# Designing a minibinder for an oomycete YbeY protein

The target is a YbeY/UPF0054 family metalloprotein from Oomycota.

Target sequence: MVQVTKAFAAQLRNYPTLSARALDAQVKAMVRSIQCPGGPWDVGVMLTSDKHIQQLNRKYRDKDKPTDILSFPFHKITRPGRFPRVSSREERYLGDIYISPAYVHRQCVNGELDEDTTIEQRMSILLAHGICHLMGYDHEKDDEFERMQKAEAYILKRYTQFLPPAYTNSNTKKDEPATTE

Starting binder sequence: MREKIEELIEELRSSGEDDRIRRLIEILESSGGNESNIRIFLREVRKFPPDIRILLIRLYRYFSGEYVPIRR

Folding the sequences together gives this model.
């Protein structure tokens, strides 16, 4: 479920093309695209301020600066991309993702991204990236990096097939992973 | 790491959800992997606000020996 924090709620109007409902539909479609077993698996997504995500980054990663995304996995997944076996509905939960749309906006306008990447396209790329982290992928080692890029591309290529018709009009960038050299 | 656990517990106790959080911490602190108690914990933790939920999950993973780092 995608939520907007109180710290960010007033700023959301500055991003009229972003919708919590549209992003929630995307997250659900992305989880379905990787063939989640037993029924729907949930992902918590928080759209929050730079200040709040900086506080989280300092608290949990010892980095006192804002960032675009932080992922908080629920399961320890030893084989990346394999859903853990769970015995209850409550365990069908991958974890939580925090994103700062203000940080993402700056990425889009500062020339850090290829060509005319829109904020909506970047948000989709980051959601796929975050879901891969919740699924146990990482990019610290060279072989891990390649596997995560492929997983991100797989999600980005497929997730639109699982969107409700009301949300199929979004323009997604081609299968370009968030993880880069 | 054990010193960080005491800080996490103290932060949770000061969060304003005292009775529910206290019971969940007691479940985690009781050793022996009681499956019934862990199931209760997992059911209840998802009902909390996100910032509290991530603290409780981090504490749960620490006690289970299955700590998972936060990623960017």
């Amino acid at each position: 479920m995608v939520q907007v924090t109180k710290a960010f709620a007033a700023q959301l109007r500055n991003y009229p093309t972003l919708s919590a409902r549209a992003l929630d539909a995307q997250v659900k479609a992305m989880v379905r695209s990787i063939q989640c077993p037993g029924g729907p698996w949930d992902v918590g997504v928080m759209l929050t301020s730079d200040k709040h995500i900086q506080q989280l980054n300092r608290k949990y990663r010892d980095k006192d600066k804002p960032t675009d995304i932080l992922s908080f996995p629920f399961h320890k997944i030893t084989r990346p991309g394999r859903f853990p076996r769970v015995s209850s509905r409550e365990e069908r939960y991958l974890g939580d993702i925090y994103i700062s749309p203000a940080y993402v906006h700056r990425q889009c306008v500062n020339g850090e991204l290829d060509e005319d990447t829109t904020i909506e396209q970047r948000m989709s790329i980051l959601l796929a990236h975050g879901i891969c982290h919740l699924m146990g992928y990482d990019h610290e080692k060279d072989d891990e990096f390649e596997r995560m890029q492929k997983a991100e591309a797989y999600i980005l290529k497929r997730y639109t097939q699982f969107l409700p018709p009301a949300y199929t009009n979004s323009n997604t960038k081609k299968d370009e992973p968030a993880t880069t050299e | 790491m054990r010193e960080k656990i005491e800080e996490l517990i103290e932060e949770l106790r000061s969060s304003g959800e005292d009775d529910r959080i206290r019971r969940l911490i007691e479940i985690l602190e009781s050793s022996g992997g009681n499956e019934s108690n862990i199931r209760i914990f997992l059911r209840e933790v998802r009902k909390f606000p996100p910032d509290i939920r991530i603290l409780l999950i981090r504490l749960y993973r620490y006690f289970s020996g299955e700590y998972v780092p936060i990623r960017r």

All the structures and outcomes that follow are computed predictions, and none was measured.

## Helix 4 and the binder's tail

We begin with four binder mutations made together: isoleucine in place of Glu11, serine in place of Asp51, methionine in place of Arg53 and leucine in place of Ile54. This variant ranked far lower than the starting design, and no reliable bound arrangement emerged.

Look at what those residues had been doing. Glu11, in helix 1, had formed a salt bridge with the target's Lys59. In helix 4, Asp51 had hydrogen-bonded to the target's His52 and Tyr98, Arg53 had paired with its Asp96, and Ile54 had nestled against its Tyr60, Phe72, Asp96 and Tyr98. With so much changed, no single mutation could be blamed.

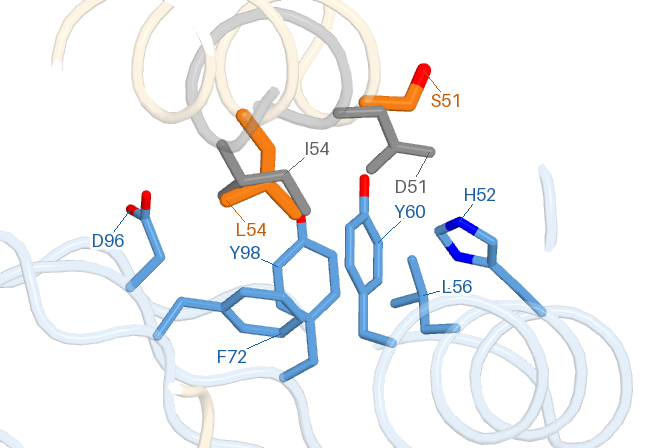
Leucine in place of Ile54 and serine in place of Asp51 near the target's His52, Tyr60, Phe72 and Tyr98, with old side chains gray, new ones orange and target residues blue. Each close-up shows one of several predicted models, with close polar atoms joined by dashes; the description keeps to bonds found in a majority of the models.

Further along helix 4 came tyrosine in place of Arg58 and leucine in place of Arg61. The pair ranked higher and became the best design so far. Tyr58 lay against the target's Tyr60, as the arginine had, while Leu61 traded a hydrogen bond to the backbone of the target's Phe74 for packing on that residue. The binder's Ile70 also gained a backbone hydrogen bond to the target's Arg61. Less polar side chains may have suited these aromatic neighbors, though the credit could not be divided.

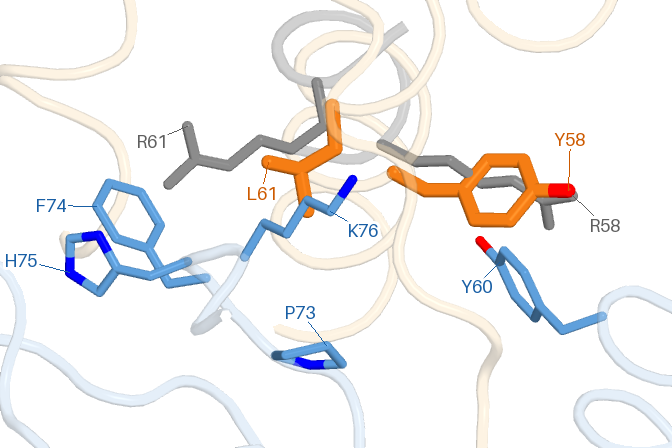
Leucine in place of Arg61 and tyrosine in place of Arg58, with the target's Tyr60, Phe74 and His75.

At the tip of the binder's tail, glutamate in place of Arg72 left the ranking about level, and was not kept. The salt bridge to the target's Asp68 gave way to one with its Arg61. Hydrogen bonds to the target's Thr67 survived, as did those from the binder's backbone to His129 and His133. With partners of both charges nearby, this position apparently could accept either.

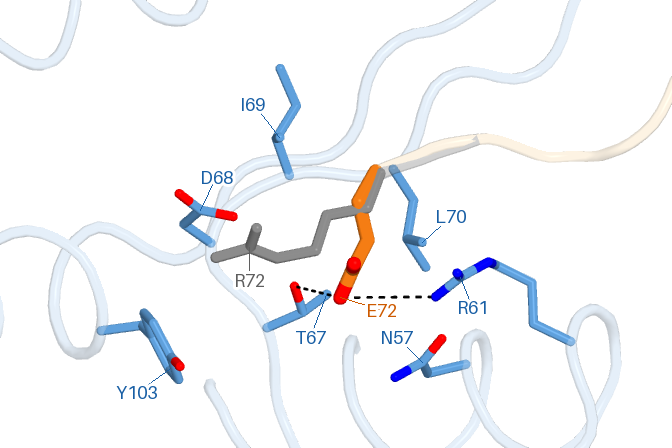
Glutamate in place of Arg72, with the target's Arg61, Thr67 and Asp68.

Back in helix 4, glutamate in place of Arg53 ranked far lower than the best design so far. The arginine had hydrogen-bonded to the target's Tyr93 and formed a salt bridge with its Asp96; the glutamate found no lasting partner. The binder's Pro50 and Asp51 also lost their hydrogen bonds to the target's Tyr98. A negative charge facing Asp96 probably unsettled this whole end of the helix.

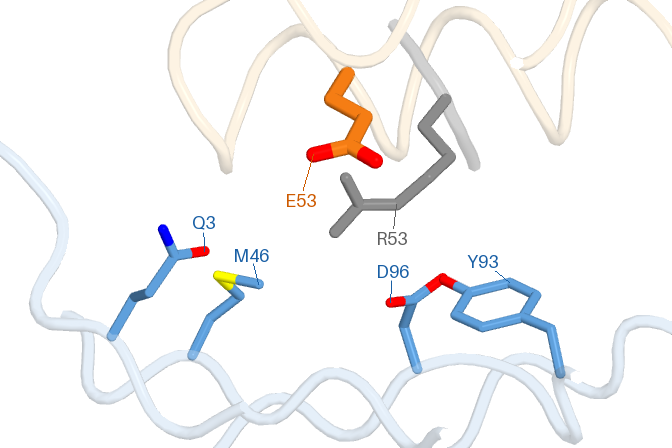
Glutamate in place of Arg53, with the target's Met46, Tyr93 and Asp96.

The next variant had valine in place of both Asp51 and Ile54, and it ranked much lower. Val51 could only graze the target's His52 and Tyr98, where aspartate had made hydrogen bonds. Val54 kept the aromatic contacts but no longer reached the target's Asp96. Either loss could have mattered.

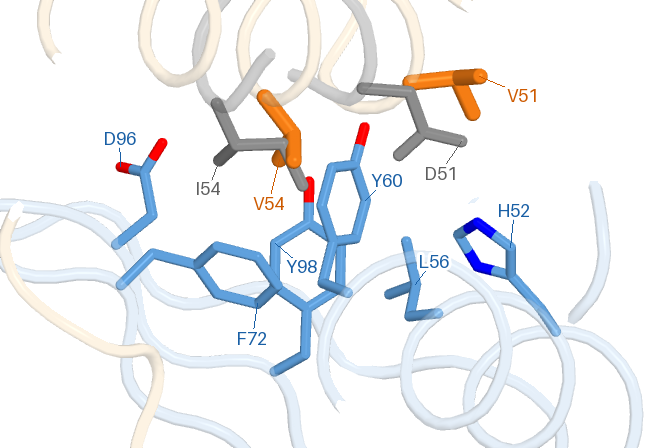
Valine in place of Ile54 and Asp51, with the target's His52, Tyr60, Phe72, Asp96 and Tyr98.

## Helix 3 and the neighboring aromatic patch

Now to helix 3, where phenylalanine in place of Leu42 ranked higher and was carried forward. In the preceding best design, the leucine had only brushed the target's Phe74. The larger ring packed against both Phe74 and Glu91, so it plausibly filled space that leucine left open. Farther away, the binder's Lys4 gained a salt bridge with the target's Asp62, while Arg53 stopped packing on the target's Tyr93.

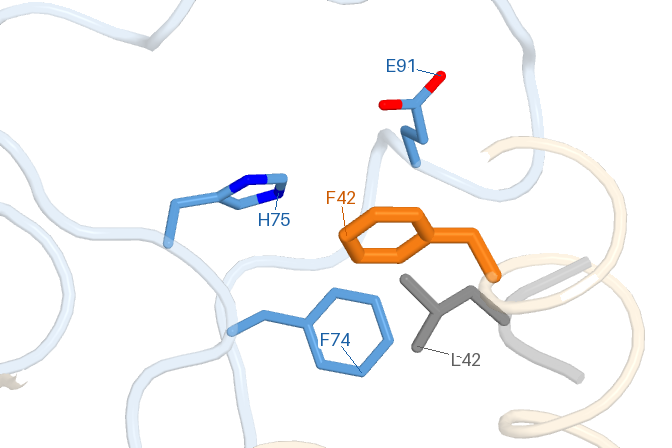
Phenylalanine in place of Leu42, with the target's Phe74, His75 and Glu91.

With tyrosine in place of Ile54, in helix 4, the design ranked far lower. The model could no longer place the binder with confidence. Isoleucine had sat among the target's Tyr60, Phe72 and Tyr98, and a bulky, rigid ring probably did not fit between them.

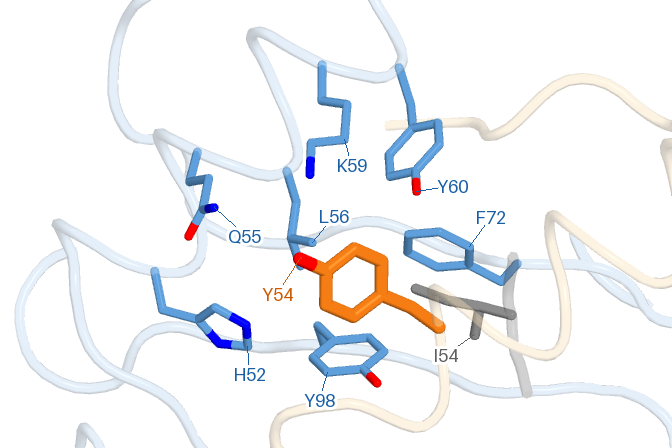
Tyrosine in place of Ile54, with the target's Leu56, Tyr60, Phe72 and Tyr98.

## The tail and the start of helix 4

Glutamine in place of Arg72 ranked about the same as the best design so far, which stayed unchanged. The neutral amide hydrogen-bonded to the target's Thr67 and Asp68, and the backbone still engaged its His129 and His133. As with glutamate, the arginine's salt bridge seemed dispensable.

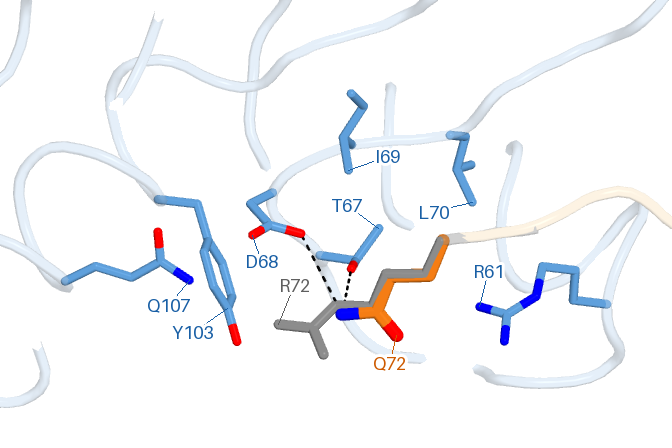
Glutamine in place of Arg72, with the target's Arg61, Thr67 and Asp68.

Then came glutamate in place of Asp51, glutamine in place of Leu55, glutamate in place of Arg71 and alanine in place of Arg72. Together they ranked far lower. The helix changes looked modest: Glu51 lost the side-chain hydrogen bond to the target's Tyr98, and position 55 stayed peripheral.

The tail, however, shifted. Arg71 had made a backbone-to-backbone hydrogen bond with the target's Ser71 and salt bridges with its Asp138 and Glu140. Glu71 left these for the target's Arg61 and Thr67, and Ala72 lost the backbone bonds to the histidines. Helix 1 lost its salt bridges too. Repulsion from the acidic loop may have displaced the tail, but this variant could not isolate that cause.

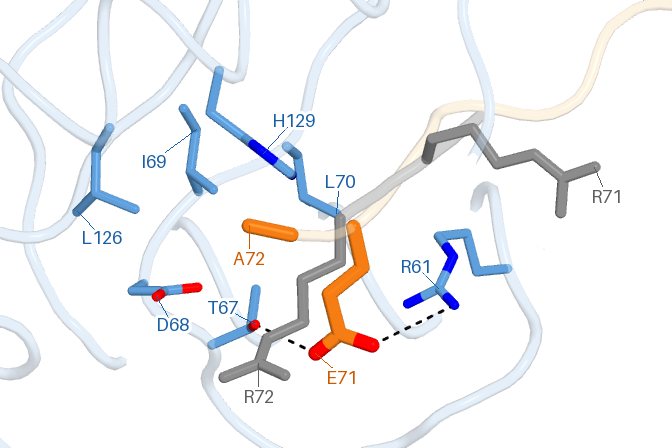
Glutamate in place of Arg71 and alanine in place of Arg72, with the target's Arg61, Thr67, Asp68 and His129.

Another combination put methionine in place of Asp51, valine in place of Ile57, arginine in place of Leu61 and glutamine in place of Arg72. It ranked higher, and all four mutations passed into the new best design so far.

Met51 exchanged hydrogen bonds for packing on the target's Leu56 and Tyr98, a reasonable match for a long, flexible, nonpolar side chain. Val57 still touched the target's Phe74, and the restored Arg61 regained its hydrogen bond to that residue's backbone. Gln72 held the target's Thr67 and both histidines. Elsewhere, the binder's Lys47 met the target's Glu90, while Phe42 lost touch with Glu91. Since glutamine alone had made no clear difference, the gain probably involved the helix mutations.

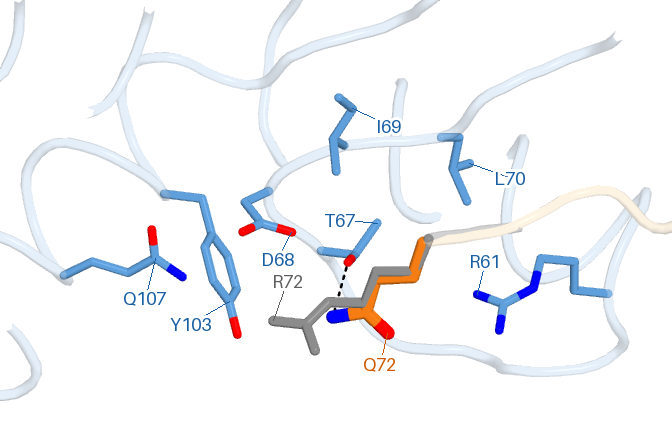
Glutamine in place of Arg72, with the target's Thr67, Asp68 and Ile69.

## Around the rim and the target's Phe72

The following variant carried isoleucine in place of Leu8, tyrosine in place of Phe42, proline in place of Leu55 and lysine in place of Pro69. It ranked lower. Positions 8 and 55 remained marginal contacts, Tyr42 still lay on the target's Phe74, and Lys69 gained a salt bridge with its Glu140. But the binder's Met51 lost its packing on the target's Leu56 and Tyr98. Proline lacks the amide hydrogen that a helix needs, so a distorted helix 4 was one possible explanation.

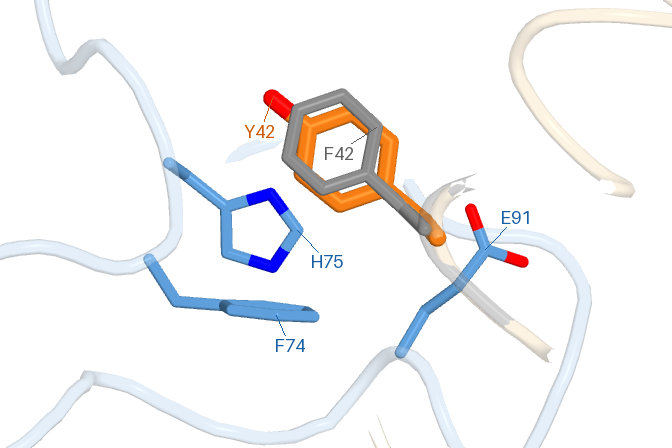
Tyrosine in place of Phe42, with the target's Phe74, His75 and Glu91.

In the tail, the ranking hardly moved with tyrosine in place of Arg71, and arginine was retained. The salt bridges to the target's Asp138 and Glu140 vanished, yet the ring packed on its Pro73, His133 and Asp138, and the backbone bond to Ser71 held. That suggested backbone pairing and packing could do the job without a positive charge.

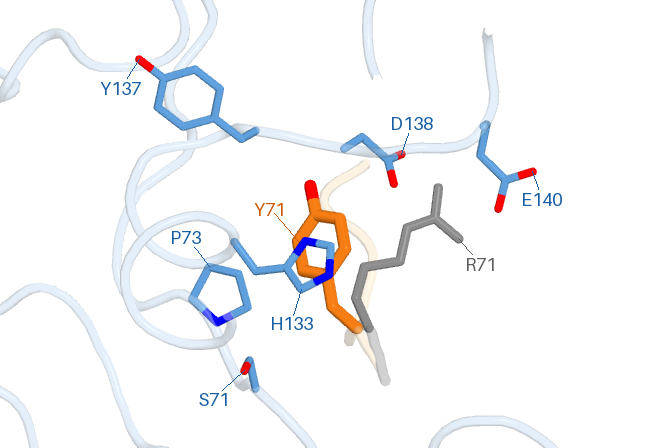
Tyrosine in place of Arg71, with the target's Ser71, Pro73, His133, Asp138 and Glu140.

Alanine in place of Ile54 ranked far below the best design so far. The small side chain still touched the target's Phe72 and Tyr98 but fell short of Tyr60 and Asp96, and the binder's Met51 came away from Tyr98. New contacts from helix 3 did not compensate. Taken with the tyrosine result, this pointed to a site with a narrow tolerance for size.

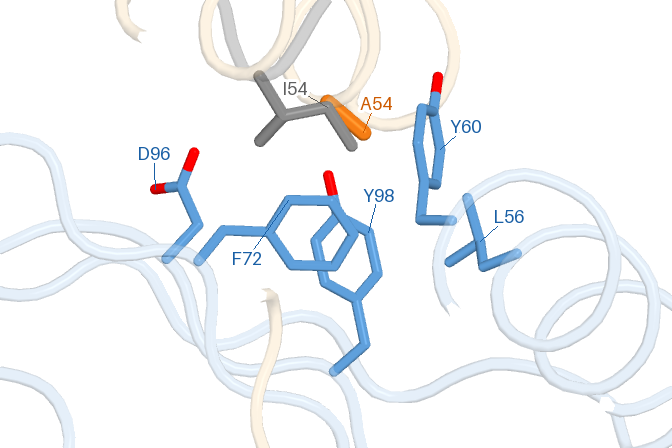
Alanine in place of Ile54, with the target's Tyr60, Phe72, Asp96 and Tyr98.

Valine in place of Ile70, a tail residue, ranked lower. It kept isoleucine's contacts with the target's Tyr60, Arg61 and Phe72, and even added Leu70, so the local contacts did not explain the result. Elsewhere, the binder's Lys47 and Gln72 lost packing on the target's Glu90 and Thr67, respectively. The shorter side chain may have filled its site less well.

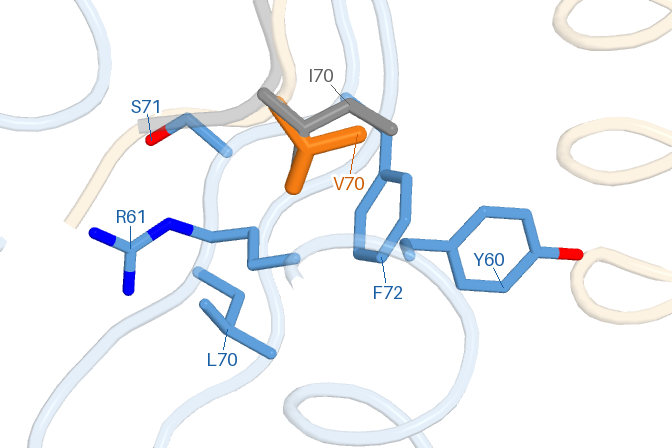
Valine in place of Ile70, with the target's Tyr60, Arg61, Leu70 and Phe72.

Combining glutamate in place of Pro69 with valine in place of Ile70 also ranked lower than the best design so far. Glu69, like the proline, only skimmed the target, and Val70 behaved as before. The valine alone could account for a decline, so we learned little about position 69.

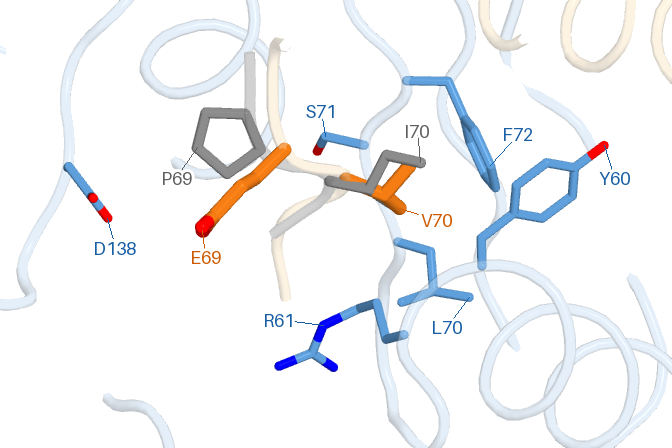
Valine in place of Ile70 and glutamate in place of Pro69, with the target's Tyr60, Arg61, Ser71, Phe72 and Asp138.

## The face toward the target's Phe74 and Glu90

Across helices 3 and 4 came methionine in place of Phe42, aspartate in place of Arg43, glutamine in place of Leu55 and aspartate in place of Arg61. This variant ranked far lower, with no dependable model of the complex. The binder's Phe42 and Arg61 had both engaged the target's Phe74, and Arg43 had rested on its Ser88 and Glu90. Added negative charge near that acidic loop may have hurt, as may the loss of the ring, but the effects could not be separated.

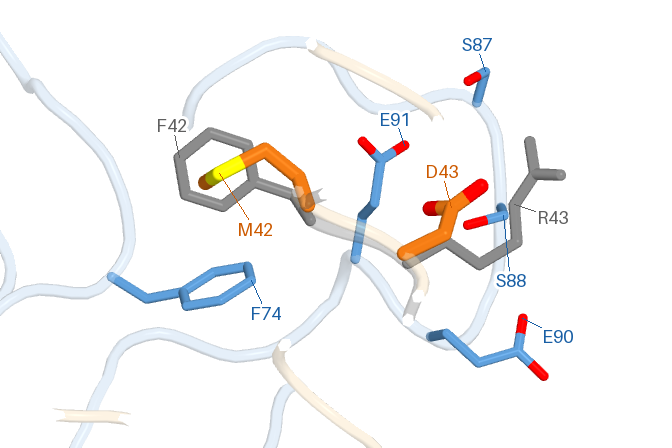
Aspartate in place of Arg43 and methionine in place of Phe42, with the target's Phe74, Ser88, Glu90 and Glu91.

## The interface as a whole

The best design overall differed from the start by Phe42, Met51, Val57, Tyr58 and Gln72. It ranked far higher than the starting design, and its interface was predicted with confidence.

Final binder sequence: MREKIEELIEELRSSGEDDRIRRLIEILESSGGNESNIRIFFREVRKFPPMIRILLVYLYRYFSGEYVPIRQ

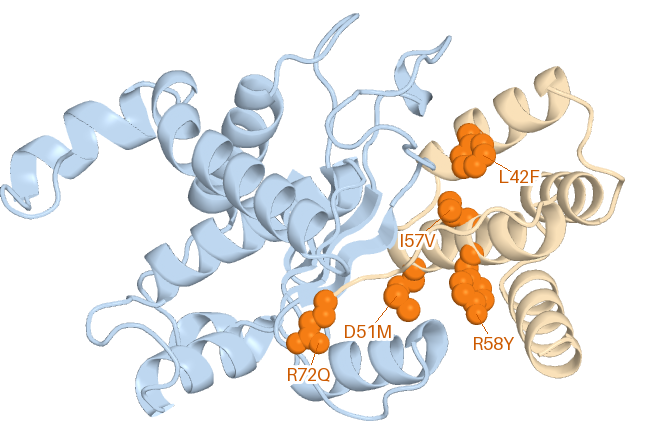
The final complex, with the target pale blue, the binder pale orange and side chains that differ from the start as orange spheres.

So what does this target want? At the center, the predictions favor isoleucine at binder position 54, among the target's Tyr60, Phe72 and Tyr98, and arginine at 53, facing its Asp96. Around the target's Phe74, they favor phenylalanine at 42. Met51, Val57 and Tyr58 supplied further packing, though each was introduced only alongside other mutations.

In the tail, the predictions favor isoleucine at 70 and intact backbone hydrogen bonds to the target's Ser71, His129 and His133. Side chains at the tip were more forgiving: arginine or tyrosine served at 71, and arginine, glutamate or glutamine at 72.

They argue most clearly against an acid at 53, a much larger or smaller residue at 54, and shortening 70 to valine. On weaker evidence, from combined mutations, they also discourage proline in the middle of helix 4 and acids at binder positions 43, 61 and 71.